# Recognizing a helical surface of a DUF2383 domain-containing protein

A surface that mixes nonpolar and charged side chains poses a problem of balance. A binder gains by shielding hydrocarbon from water, but pays for any charge it covers without supplying a polar partner. The helical face of a DUF2383 domain-containing protein posed this problem for an 86-residue minibinder.

Target sequence: MQTTIEKAREKSHEETVTNLQHLLEKNYDAEKGYKEAMVKAKDVNLKEYLKNKSALRNRFATEISDVLVNLNEKPNESGSAAGSLHRTWMNVKESLSSDKDEAILEECIRGEKASVEEYQEVLDSKNFTPEITSMIANQKLEVEKSLNTIERLEDLA

Starting binder sequence: SMSEAEKEAVELKEKKRLLEESEAMVQEAIDIAISKKDKKLTKKLKALAAALKKINPYTTTLSEVKMAHEFMEEVLRLVRKKAAAQ

Folding the sequences together gives this model.
Amino acid sequence: MQTTIEKAREKSHEETVTNLQHLLEKNYDAEKGYKEAMVKAKDVNLKEYLKNKSALRNRFATEISDVLVNLNEKPNESGSAAGSLHRTWMNVKESLSSDKDEAILEECIRGEKASVEEYQEVLDSKNFTPEITSMIANQKLEVEKSLNTIERLEDLA
Amino acid sequence: SMSEAEKEAVELKEKKRLLEESEAMVQEAIDIAISKKDKKLTKKLKALAAALKKINPYTTTLSEVKMAHEFMEEVLRLVRKKAAAQ
Repeated sequence: MQTTIEKAREKSHEETVTNLQHLLEKNYDAEKGYKEAMVKAKDVNLKEYLKNKSALRNRFATEISDVLVNLNEKPNESGSAAGSLHRTWMNVKESLSSDKDEAILEECIRGEKASVEEYQEVLDSKNFTPEITSMIANQKLEVEKSLNTIERLEDLA
Repeated sequence: SMSEAEKEAVELKEKKRLLEESEAMVQEAIDIAISKKDKKLTKKLKALAAALKKINPYTTTLSEVKMAHEFMEEVLRLVRKKAAAQ
């Protein structure tokens, strides 16, 4: 029979893991999206931007995975149906756009804005140790930095 | 003053409603592409519709469902615009 304290610890652990697995999934989705977009992009500066974003998201996924392993959990290794839908949407949008590279960048920025909000929502749960909170906050800040300076294709020069 | 269960039920109903609207919009976009004999666009829109059908309202957040809905609104707008230009 579990005590009240044991139930609270189990619930806190489950919430922490749920939030970390959610962020991990989002980072795998973003990595896949940036890789696919990089292959399709024509502009060399856009290709480099997308390559760097993909690598950044892979690093974020690795950091989150390491935390999950330290919590004795198995990291989820797959993306989501929502991420697959977003990537399929990009294929349609770029085929309907007169400027393929601008369409790709627009969707990347949309995804980055959604990512910042998802990170903030996770931070607002306040279910983490200071160390895990700092990791999540630092990842959010790295996303925000590029988002604040890039709106158009020429901004990548 | 809603319970967590009541909030989840209201949210689930809204997600289902948005997904139903989303499916209707992508189907309309498909119908337009077929009427214009645009085989390449039709294939891409059918892939989009298939991806949309995989969205599970029980495991997908409201924010993600709202984004999917916005994608379908935009796809329909773009398809209508292309059709009007022809």

Every structure and every verdict on binding here came from computation, and none from experiment.

The target presented a largely nonpolar stretch, including A81, A82, L85, W89, V92 and L96, alongside charged residues such as K26, R110 and E118. The binder met it with helices 2 and 3 and the loop between them. Each design was made from, and compared with, the best design up to that point, called the template.

## Around target R110 and S95

The F71E mutation in helix 3 left predicted affinity about the same, and the starting binder remained the template. F71 had rested against target H86, W89 and R110. The glutamate still touched H86 and W89, made a hydrogen bond to H86 and a backbone hydrogen bond to W89, and formed a salt bridge with R110. It also lay near the like charge of target E107. Elsewhere, binder L45 and M72 gained contacts while E74 lost one, so gains and costs may have cancelled.

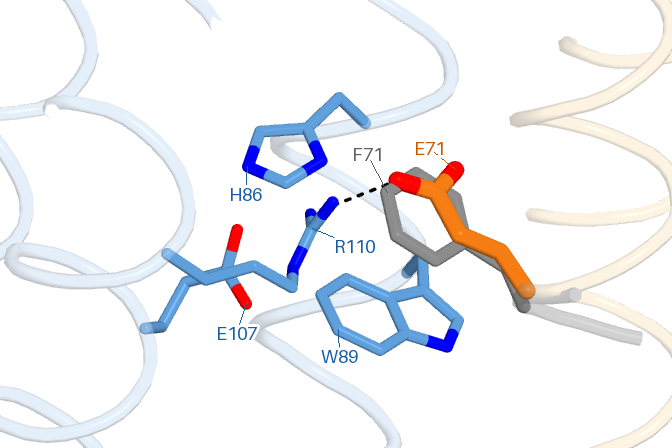
F71E beside target H86, W89, E107 and R110, with the old side chain in gray, the new one in orange and target residues in blue. Here and below, any dashes link polar atoms that lie close in one sampled model; the discussion ignores those that don't recur across predictions.

In helix 2, K44L was predicted to be tolerated, without a gain that would change the template. The lysine had leaned on target S95, whereas the leucine only grazed N91, V92 and S95. Binder L45 picked up target V92, but the new nonpolar side chain apparently found little to cover.

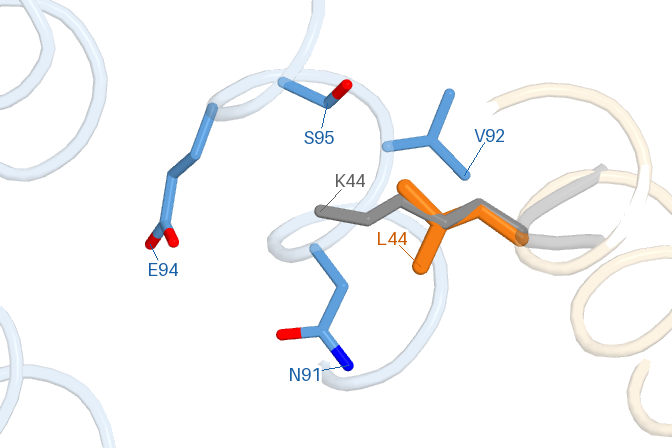
K44L with target N91, V92, E94 and S95.

Predicted affinity also held steady with E70I in helix 3, which was not retained. The salt bridge to target R110 disappeared, and the isoleucine hardly reached the arginine. This ion pair probably contributed little net energy, as is common when water competes for both charges.

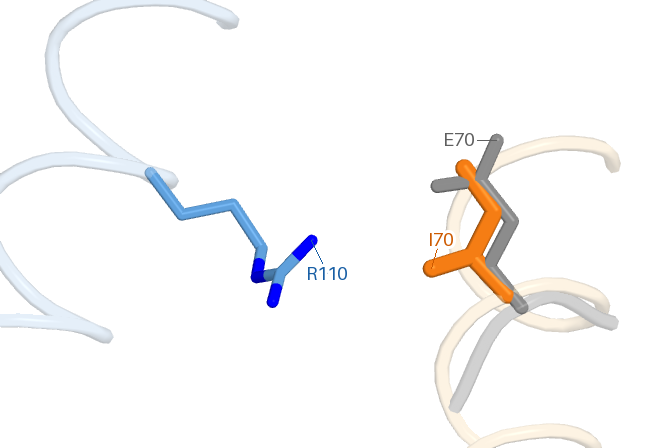
E70I with target R110.

## Beside target K26 and W89

With E64L in helix 3, predicted affinity fell. E64 had touched target A82 and formed a salt bridge with K26, while sitting close to the negative E118. Of these contacts, leucine kept only A82. Although several contacts shifted elsewhere, a plausible cost was the placement of hydrocarbon among charged groups that needed water or a polar partner.

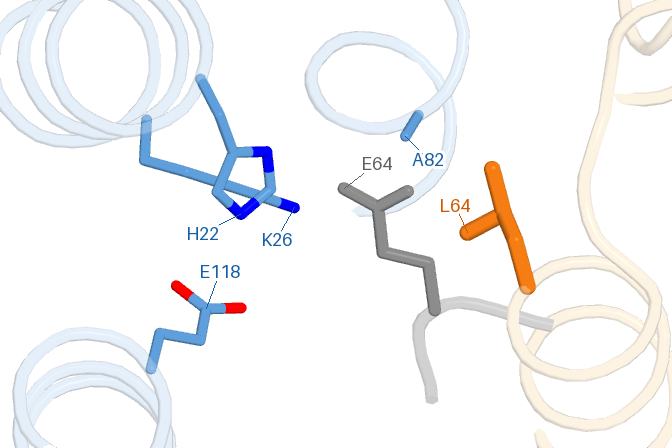
E64L among target H22, K26, A82 and E118.

The double mutation L48F/E74Y was predicted to be severely damaging. In helix 2, L48 had fitted against target T88, W89 and V92, and the phenylalanine exchanged V92 for L85. In helix 3, E74 had lain against target W89, but the tyrosine found no stable contact. A rigid ring may have fitted poorly where leucine had sat, although the loss could not be assigned to either mutation alone.

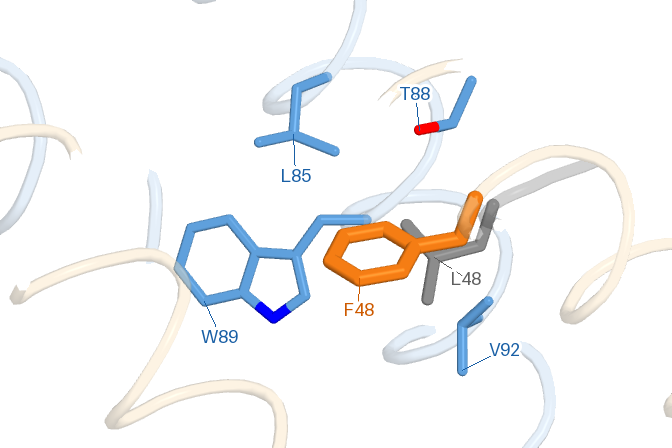
L48F with target L85, T88, W89 and V92.

E64I lowered predicted affinity. Like leucine, isoleucine kept target A82 and gave up the salt bridge to K26. Binder I55 also lost target A82, and V75 lost target W89. Two differently branched side chains had now fared alike, suggesting that their shared lack of polarity was the difficulty.

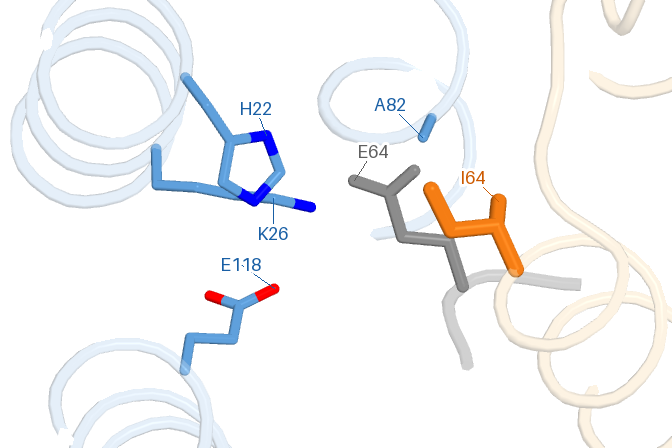
E64I among target H22, K26, A82 and E118.

The E74W design was about level with the template in predicted affinity and did not replace it. The tryptophan kept the contact with target W89 and added K93, while, among other shifts, neighbouring binder V75 lost its hold on W89. Position 74 could thus accept a large ring, which cast some suspicion on L48F in the earlier pair, though tyrosine need not behave like tryptophan.

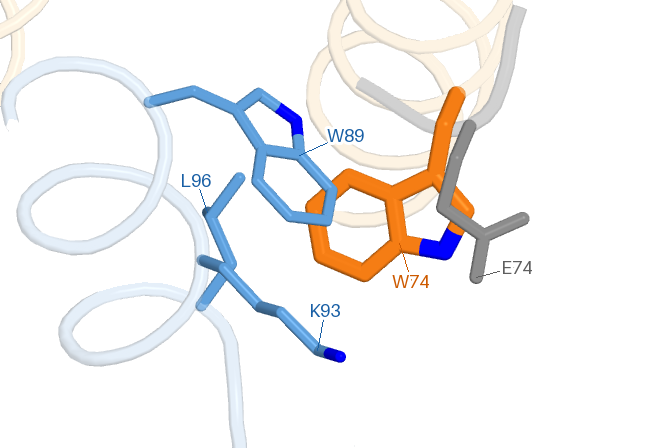
E74W with target W89, K93 and L96.

## Helix 2 and the adjoining loop

Predicted affinity rose with T42V/A47K, and this design became the template. Both positions lay in helix 2. Residue 42 had no stable target contact before or after, and residue 47 merely brushed target T88 as either alanine or lysine. The contacts did not explain the gain, and neither mutation could be credited separately.

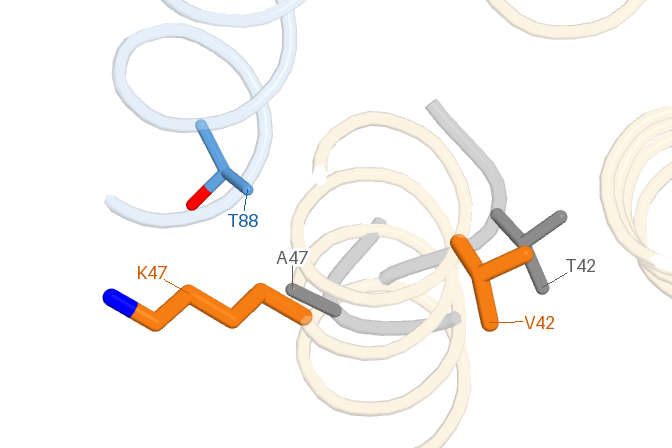
A47K and T42V, shown with target T88.

The loop mutation I55V was predicted to be damaging. Isoleucine had spanned target A81, A82 and L85, but valine, one carbon smaller, reached only A81. Both side chains are nonpolar and branched at the same carbon, so the loss most likely reflected reduced coverage of this small hydrophobic patch.

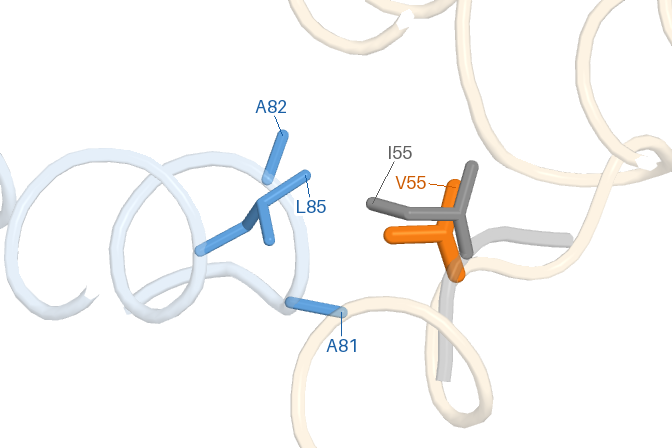
I55V with target A81, A82 and L85.

L45W, in helix 2, was predicted to be advantageous and joined T42V/A47K in the template. Leucine had only skimmed target V92, whereas tryptophan lay against both V92 and L96. Binder K44 moved from target S95 to V92, K47 settled against target T88, M67 gained target H86, and L78 lost target L96. The broad indole probably helped by burying more of the target's nonpolar stretch.

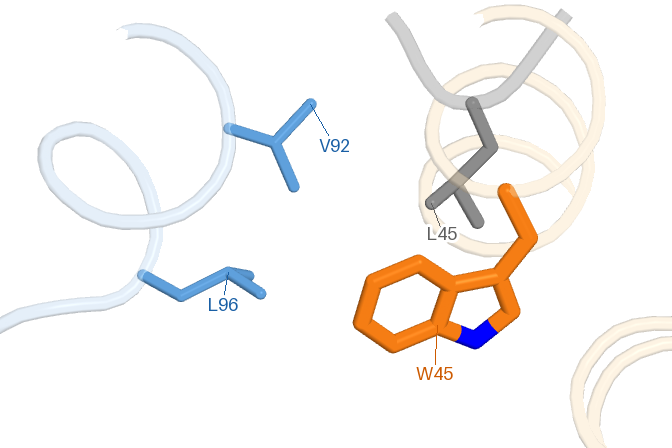
L45W with target V92 and L96.

## Along helix 3

M67F caused predicted affinity to fall. Methionine had contacted target H86 and R110, and phenylalanine kept both while adding A114, so the contacts alone did not account for the result. A flexible chain may have suited this space better than a rigid ring.

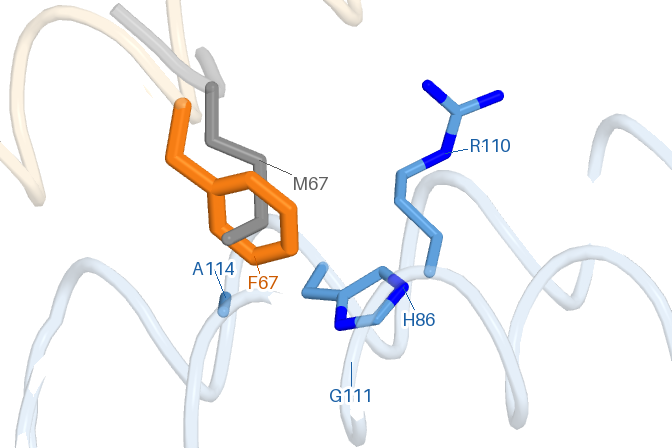
M67F with target H86, R110, G111 and A114.

S63I raised predicted affinity and was carried into the template. Serine had scarcely reached target E121, while isoleucine nestled against A114, E117, E118 and E121. Glutamates carry methylene groups beneath their charged tips, and these, together with the alanine, plausibly offered a nonpolar ledge. The gain came even though binder E64 now lay near the like charge of target D29.

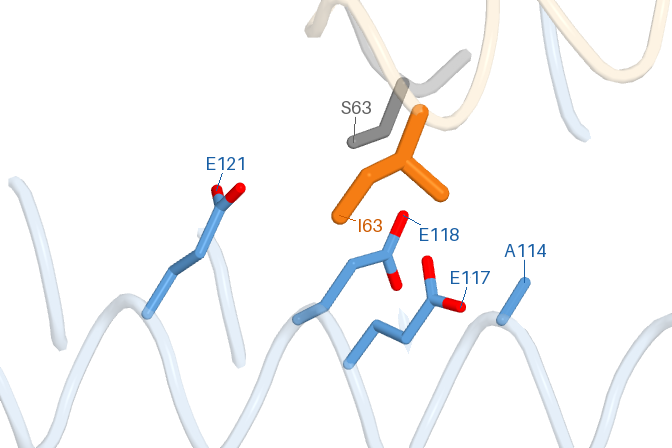
S63I with target A114, E117, E118 and E121.

V75I was predicted to be tolerated, leaving the template as it was. Either side chain rested on target W89, and binder L52 lost its contact with target L85 in the mutant. The extra carbon found no new partner, consistent with the lack of benefit.

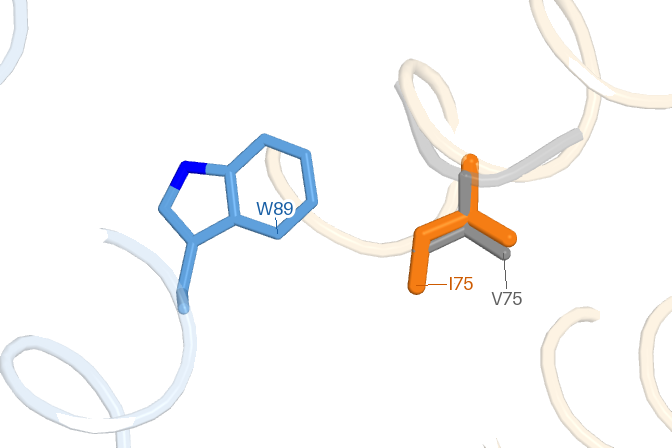
V75I with target W89.

## The nonpolar stretch and its charged borders

For L41V/L48S, predicted affinity fell sharply. In the template, these helix 2 leucines had covered target L96 and the T88, W89 and V92 cluster, respectively. The mutant could not be placed reliably on the target, so its contacts were unknown. Shortening one leucine and replacing the other with a small polar residue probably removed important hydrophobic burial, in unknown shares.

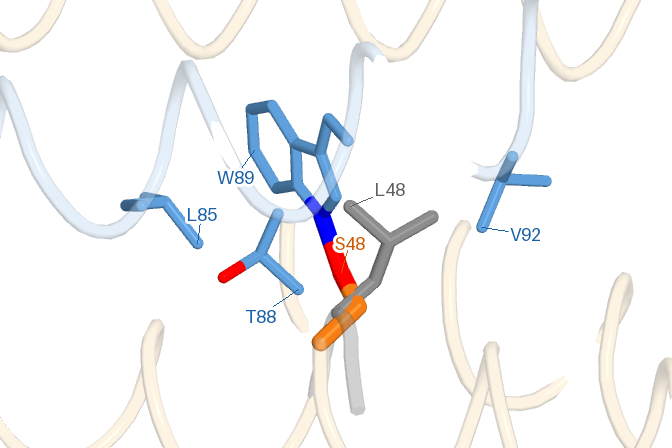
L48S with target L85, T88, W89 and V92.

L52A/E64I was predicted to be damaging. Alanine at position 52 in helix 2 still touched target L85. Isoleucine at 64 lost target K26 and A82 and lay against E118, and binder E74 lost a salt bridge to target K93. The result agreed with that of E64I on the earlier template, although a cost from L52A could not be excluded.

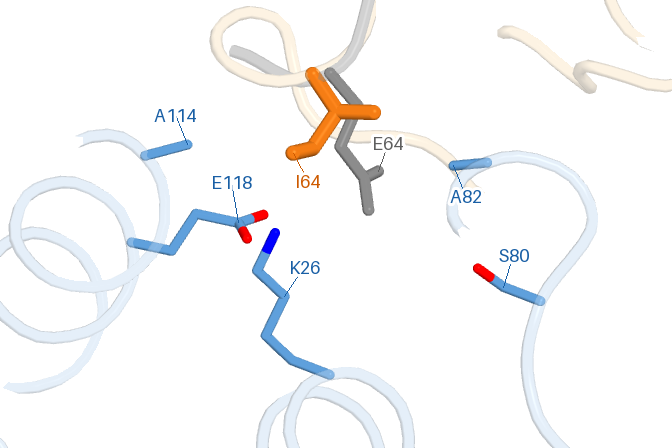
E64I with target K26, S80, A82, A114 and E118.

A large drop in predicted affinity accompanied T60W/E74F. In the loop, T60 had made only glancing contact with target A82. E74 in this template lay on target W89 and formed salt bridges with K93 and R110, despite the nearby E107. No dependable bound arrangement emerged for the mutant. Bulk in the loop or the loss of those ion pairs could have been responsible, and the earlier tolerance of E74W, on a different template, did not settle which.

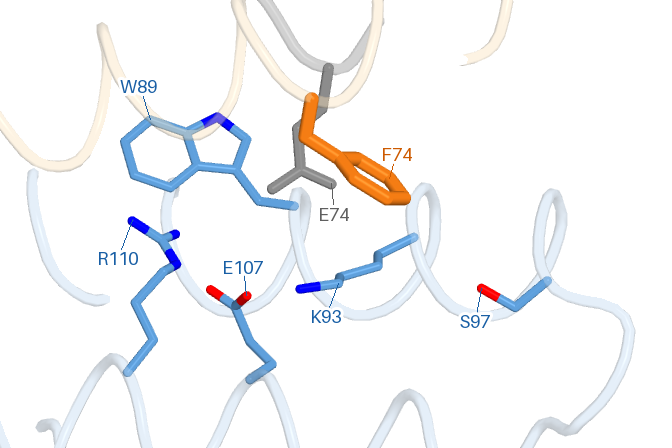
E74F with target W89, K93, S97, E107 and R110.

E64Q made little difference to predicted affinity and was not adopted. Glutamine gave up the salt bridge to target K26, kept A82 and formed a hydrogen bond with E118. The neutral amide also removed the repulsion from target D29 and E118. A negative charge therefore seemed dispensable here, provided that the side chain could still make a polar contact.

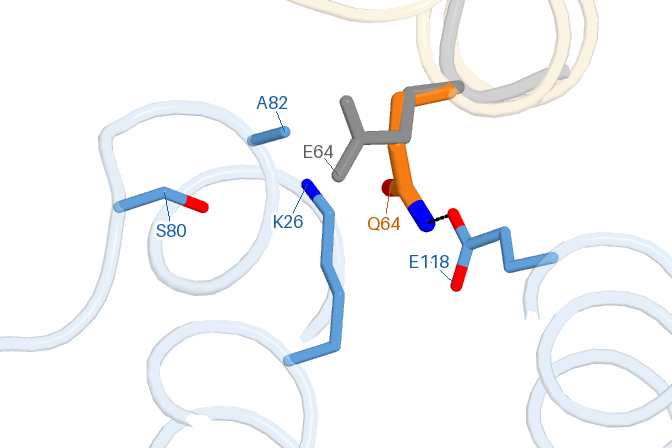
E64Q with target K26, S80, A82 and E118.

With E64V, predicted affinity declined. Valine lost the salt bridge to target K26 and made only marginal contact with A82 and E118. Like leucine and isoleucine, and unlike glutamine, it offered no polar group in exchange, which probably explained the loss.

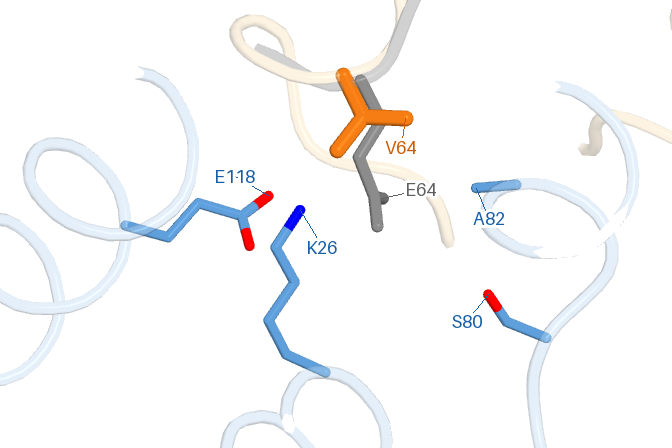
E64V with target K26, S80, A82 and E118.

## The interface as a whole

The best design of the series carried T42V/L45W/A47K/S63I, and its predicted affinity was far above that of the starting binder.

Final binder sequence: SMSEAEKEAVELKEKKRLLEESEAMVQEAIDIAISKKDKKLVKKWKKLAAALKKINPYTTTLIEVKMAHEFMEEVLRLVRKKAAAQ

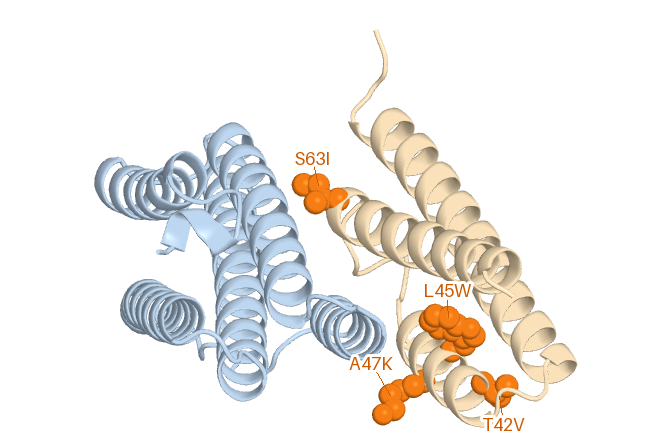
The whole final complex, with the target in pale blue, the binder in pale orange and the side chains that differ from the start as orange spheres.

The predictions favored close nonpolar coverage of the target from A81 to L96. Binder I55 spanned target A81, A82 and L85, with A51 and L52 also on L85. Binder L48 met target T88, W89 and V92, while F71 and V75 also rested on W89, although position 71 accepted glutamate. Binder L41 touched target L96, and tryptophan was preferred to leucine at 45, over V92 and L96. V42 and K47 were favored as a pair, for no evident structural reason.

Along the charged border, the predictions favored different chemistry at adjacent binder positions: isoleucine at 63, against target A114 and the nearby glutamates, but polar glutamate or glutamine at 64, near target K26 and E118. Methionine was preferred at 67, while positions 44, 70, 74 and 75 each tolerated a substitution without benefit. The changes to avoid, on these predictions, were aliphatic residues at 64, shortening I55 to valine, phenylalanine at 67 and, above all, the pairs L48F/E74Y, L41V/L48S and T60W/E74F.